Interviewer: How does a nanobody grip a site that mixes greasy side chains, acidic residues and exposed backbone? That is the problem posed by this DUF1330 domain-containing protein from Serratia.

Target: MTAYVIFIREKTLDQSEMDIYAEKITSTLPNVPIQMLSAYSRLEVFEGETPEGVVLFSFPTLEDAKVWYYSEAYQSVVKHRHAGATYRGFVVEGVT

Starting nanobody: EVQLVESGGGLVQAGGSLRLSCVASGINVDEHGMAWYRQPPGNERDWVATITPQGTKYADSVKGRFTVSRDNAKNTLYLQMNSLEPEDTATYYCWDEFHLIWGQGTLVTVSS

The two are predicted to dock like this:
């Protein structure tokens, strides 16, 4: 089942930490079966607070998404994202 | 294949202006978030400006002096830099939020 990961950036707290995340994240992309689906694209709010931006991407399986998220490579950079901004992040399994 | 190529850098006196361009291929520049970063000599890469379909945001150090924009017909992201200061000396990079790729960079040198 395809797995969909959603990161909702709610509020930037420390742009310098976000800068470090942006610098380092590109080097972790080779050999990761990630497919970007939307990145700070047009959004319309139906309910709730307006986020600063949304990133949506997919993996072939839920396990692939978890392997990536908990990998040493990603975990070494994600601390900068967490220090840099508040997020809501989760993965959902698709039907196909 | 997606590529980003910056241009328009050069030497300029303090108080001057430059316009940087980032020409994209393999994408439309108006579909998702795009950004400008800069790397001063001997320093880390710092965020400068972001443009999304919802609008633009700027680092405090450049607000009121820099303007990010895009031209869909030319598939190009621009950074208009006015009232340049020596502290603006850096290599400027275009960043694509969707493909997570950097351009090659263009050097801007601001002399006093």
């Amino acid at each position: 089942m395809t797995a969909y990961v959603i990161f909702i950036r709610e509020k930037t707290l420390d742009q310098s930490e976000m800068d470090i995340y942006a610098e380092k994240i590109t080097s972790t992309l080779p050999n990761v079966p990630i497919q970007m689906l939307s990145a700070y694209s047009r959004l319309e709010v139906f309910e709730g607070e307006t986020p600063e931006g949304v990133v949506l991407f997919s993996f072939p399986t839920l396990e692939d998404a978890k392997v990536w998220y908990y990998s040493e490579a990603y975990q070494s950079v994600v601390k900068h994202r967490h220090a840099g901004a508040t997020y809501r992040g989760f993965v959902v399994e698709g039907v196909t | 294949e997606v590529q980003l190529v910056e241009s328009g850098g050069g030497l300029v006196q303090a108080g001057g202006s430059l316009r940087l361009s980032c020409v994209a291929s393999g994408i439309n520049v108006d579909e998702h978030g795009m950004a400008w970063y800069r790397q001063p000599p001997g320093n880390e890469r710092d965020w400068v400006a972001t443009i999304t379909p919802q609008g633009t945001k700027y680092a405090d150090s450049v607000k009121g002096r820099f303007t990010v924009s895009r031209d869909n017909a030319k598939n190009t992201l621009y950074l208009q830099m006015n009232s340049l200061e020596p502290e603006d000396t850096a290599t400027y990079y275009c960043w694509d939020e969707f493909h997570l790729i950097w351009g090659q960079g263009t050097l801007v040198t601001v002399s006093s």

Designer: The structures and binding effects here are computed, and would need experiments to confirm them. Numbering runs sequentially along each chain, without an antibody scheme. The binder's CDR loops meet the target's strand and loop from M36 to R42, while its framework lies against helical residues such as D19, A22 and E23.

Interviewer: What do T52V and K57L do together in the binder's CDR2?

Designer: They are predicted to weaken binding greatly. T52 only grazes target Y40, while K57 forms a salt bridge with target E52. Leucine cannot pair with that charge, a plausible cause, but the mutations are not separated and the variant cannot be placed reliably.

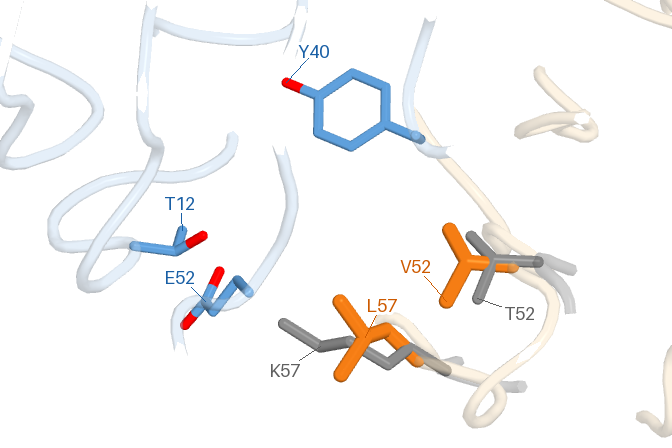
T52V and K57L near target T12, Y40 and E52, with old side chains gray, new ones orange and target residues blue. The close-ups each come from a single predicted structure, whose polar contacts are dashed; the discussion ignores those that don't recur across predictions.

Interviewer: And G33V, in CDR1?

Designer: It scores far below the start. G33 hydrogen bonds backbone to backbone with target A39 and Y40. The variant's position is uncertain, but a side chain probably obstructs that close approach.

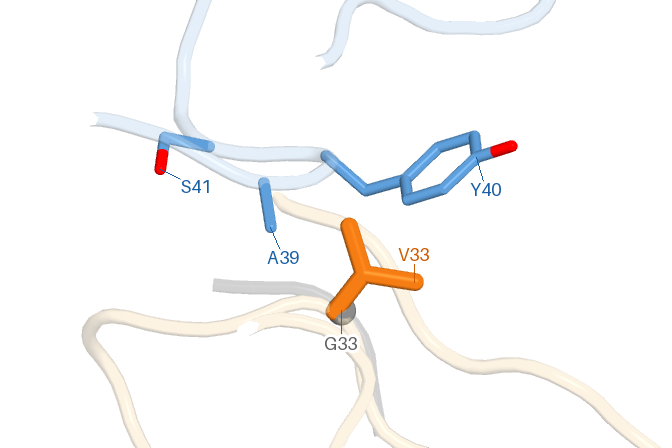
G33V laid onto the earlier design's pose, with target A39, Y40 and S41.

Interviewer: What about P53N in CDR2 with L100M in CDR3?

Designer: Predicted binding is much weaker. P53 rests against target S41 and R42. L100 touches target L29 and M36, and its backbone hydrogen bonds to target T26. With two mutations and no dependable structure, neither can be singled out.

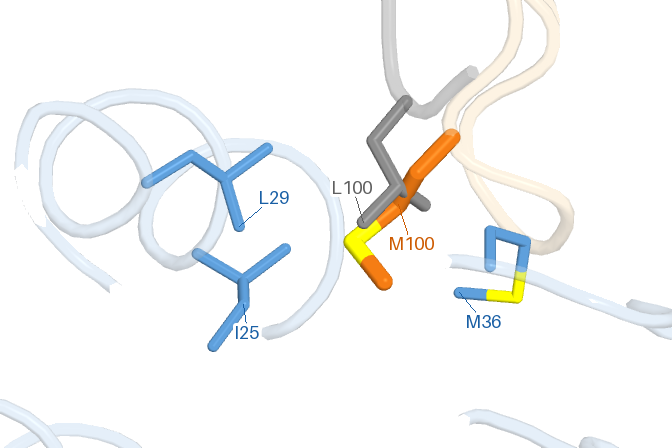
L100M with target I25, L29 and M36.

Interviewer: How does L100F fare?

Designer: The calculation strongly disfavors it and settles on no clear binding mode. Phenylalanine remains hydrophobic, so its broad, rigid ring may simply not fit where leucine meets target L29 and M36.

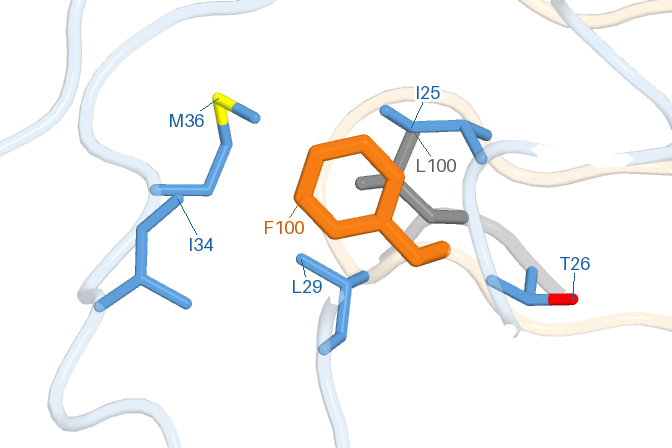
L100F with target I25, T26, L29, I34 and M36.

Interviewer: And F98N, also in CDR3?

Designer: It is predicted to bind far worse. F98 lies along the target strand from M36 to A39. The new contacts are uncertain, but a small polar amide presumably cannot cover that surface as the ring does.

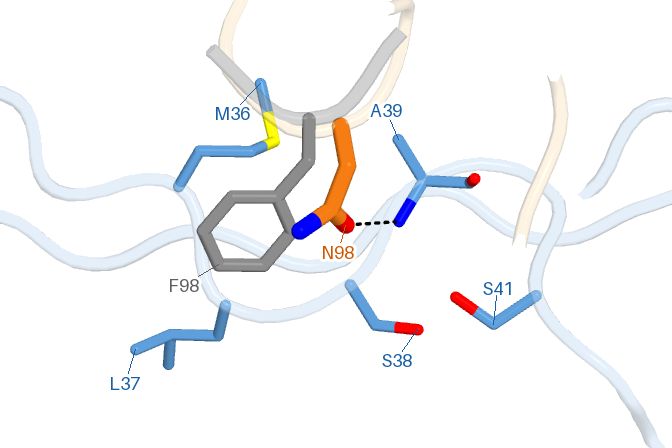
F98N with target M36, L37, S38, A39 and S41.

Interviewer: What happens with L100E?

Designer: It scores far below the start, without a trustworthy placement. Glutamate would bring a charge against the target's nonpolar L29 and M36, likely shedding water with little in return.

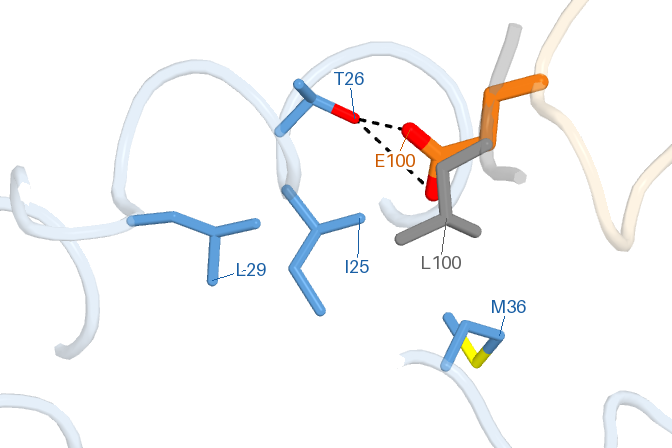
L100E with target I25, T26, L29 and M36.

Interviewer: And E31T, in CDR1?

Designer: It is predicted to strengthen binding, and becomes the best design so far. Both residues hydrogen bond to target S41 through their backbone. Elsewhere, binder R45 loses its packing and salt bridge with target E23, so the contacts do not explain the gain.

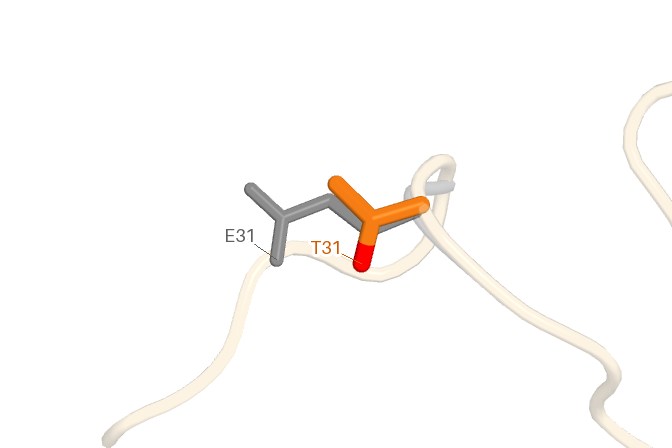
E31T, with no target residue close enough to be drawn.

Interviewer: With T31 in place, what does Q54Y do in CDR2?

Designer: Predicted binding is stronger, so it is carried forward too. Glutamine hydrogen bonds to the target's S41 backbone and touches R42 and L43. Tyrosine instead lies against target S41, L43 and E52, and hydrogen bonds to the E52 backbone. Its longer reach and flat ring may suit this surface better.

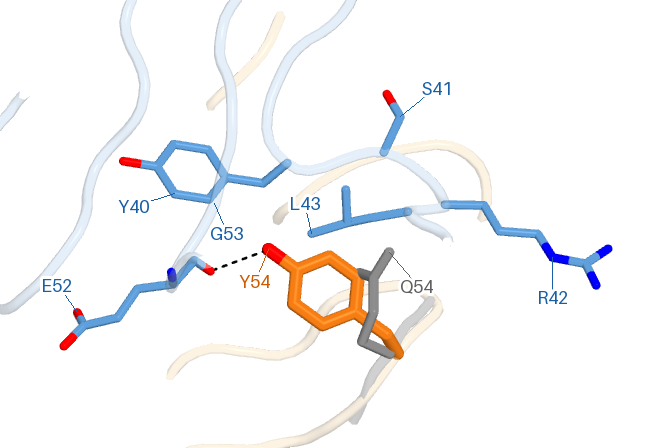
Q54Y with target Y40, S41, R42, L43, E52 and G53.

Interviewer: What about P53L with W95I?

Designer: That pair scores far below the best design so far, and its geometry is unresolved. It replaces both the rigid proline against target S41 and R42 and the CDR3 tryptophan against target I25. Either loss could matter.

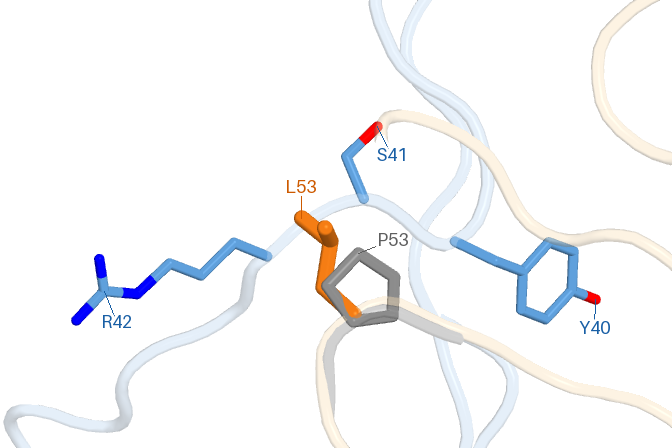
P53L laid onto the earlier design's pose, with target Y40, S41 and R42.

Interviewer: And G33Y?

Designer: It is predicted to weaken binding sharply. As with valine, no credible complex emerges, suggesting that the backbone pairing with target A39 and Y40 leaves little room for a side chain.

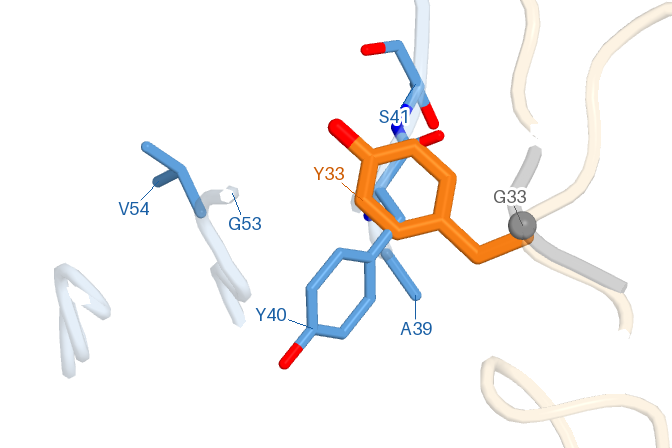
G33Y laid onto the earlier design's pose, with target A39, Y40, S41, G53 and V54.

Interviewer: How about W95T?

Designer: This variant is predicted to bind much worse. Its contacts cannot be assigned, but threonine is probably too short to replace the indole ring against I25 on the target helix.

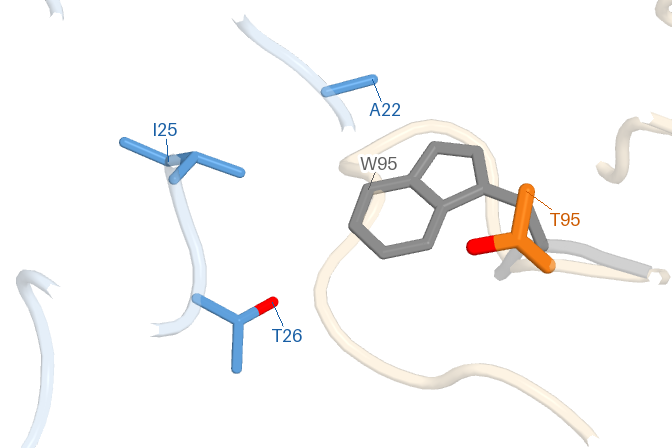
W95T laid onto the earlier design's pose, with target A22, I25 and T26.

Interviewer: What does L100M do alone?

Designer: It is heavily disfavored by the calculation. Methionine still touches target L29 and M36, and binder W95 gains contact with target T26, but the backbone hydrogen bond from position 100 to T26 disappears. Leucine's branched shape may seat the loop better than a flexible chain, though these modest shifts hardly explain so large a drop.

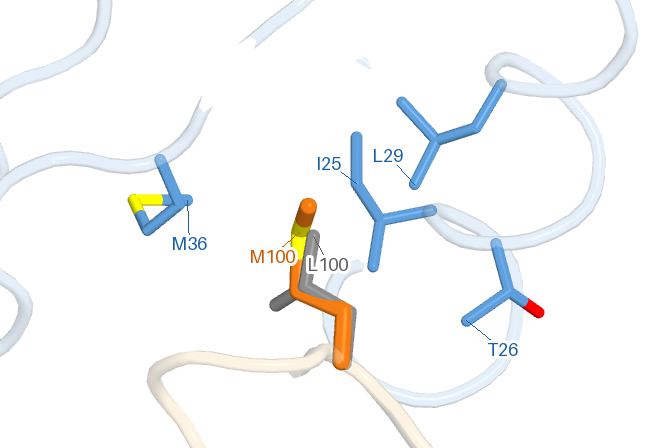
L100M with target I25, T26, L29 and M36.

Interviewer: And F98I?

Designer: Predicted binding is far weaker, with no reliable arrangement. Since isoleucine fares poorly like asparagine, the target strand from M36 to A39 seems to need a broad aromatic face, beyond mere hydrophobicity.

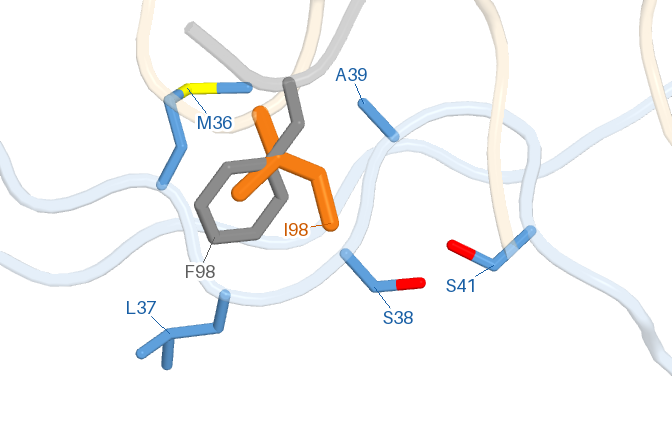
F98I with target M36, L37, S38, A39 and S41.

Interviewer: What about H32S, in CDR1?

Designer: It scores far below the best design so far and cannot be positioned with confidence. H32 only brushes target A39, Y40 and S41, so its contacts offer little explanation. It may support the loop shape that presents binder T31 and G33.

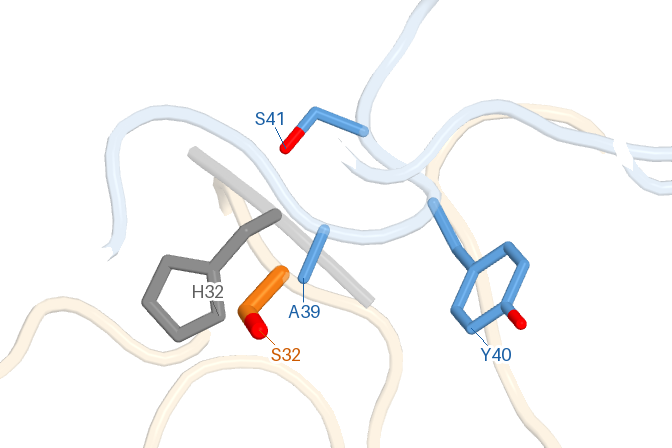
H32S with target A39, Y40 and S41.

Interviewer: And Y54N together with E97Y in CDR3?

Designer: The pair is favored by the calculation, and both are kept. N54 gives up tyrosine's contacts with target S41 and E52, but still touches target L43 and now hydrogen bonds to its backbone. Y97 lies against target Y40 as glutamate does, and a ring may be a better partner for that ring, though neither mutation can be credited alone. Binder L100 also loses its hydrogen bond to target T26, so that bond appears dispensable.

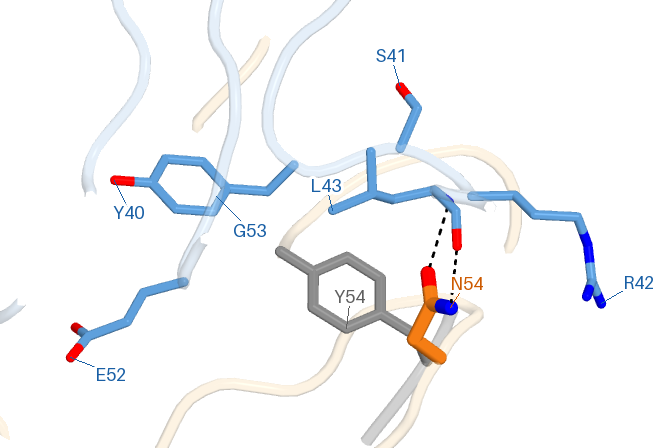
Y54N with target Y40, S41, R42, L43, E52 and G53.

Interviewer: What does W95I do on that design?

Designer: It is predicted to weaken binding greatly. Here W95 rests on target T26, while the variant has no well-defined placement. Both polar threonine and nonpolar isoleucine fall short, suggesting that tryptophan's size matters for reaching the helix.

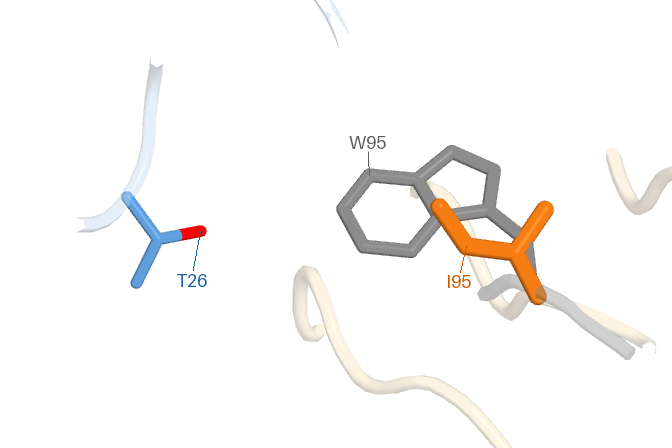
W95I with target T26.

Interviewer: Which design is best overall?

Designer: The one carrying E31T, Q54N and E97Y relative to the start. It is predicted to bind far better than the starting nanobody, with a confidently modelled interface.

Final nanobody: EVQLVESGGGLVQAGGSLRLSCVASGINVDTHGMAWYRQPPGNERDWVATITPNGTKYADSVKGRFTVSRDNAKNTLYLQMNSLEPEDTATYYCWDYFHLIWGQGTLVTVSS

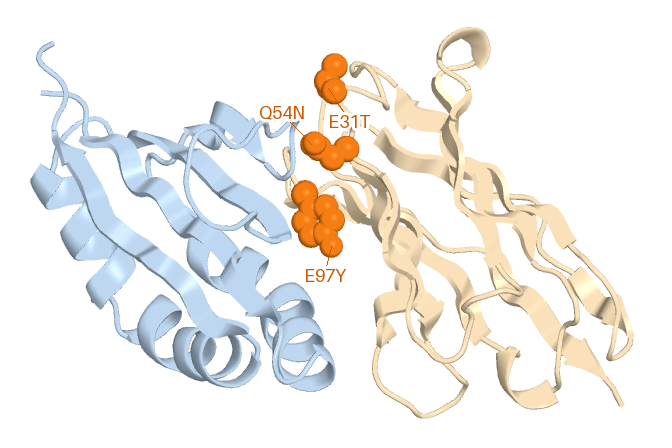
The whole final complex, with the target pale blue, the binder pale orange and side chains that differ from the start as orange spheres.

Interviewer: So what does this target want from a binder?

Designer: The predictions favor close backbone pairing beside precisely shaped hydrophobic contacts. On the binder, that means glycine at 33 against target A39 and Y40, tryptophan at 95 against the helix, phenylalanine at 98 along the strand, and leucine at 100 beside target M36. They also favor keeping binder H32 and, on evidence from paired mutations only, T52, P53 and the salt-bridging K57.

The predicted gains lie around the target's Y40 to L43 loop: threonine at binder position 31, and a side chain at 54 that hydrogen bonds to target backbone, best as asparagine paired with tyrosine at 97. The calculations argue against bulk at 33, smaller nonaromatic residues at 95 or 98, and charge or even a different hydrophobic shape at 100.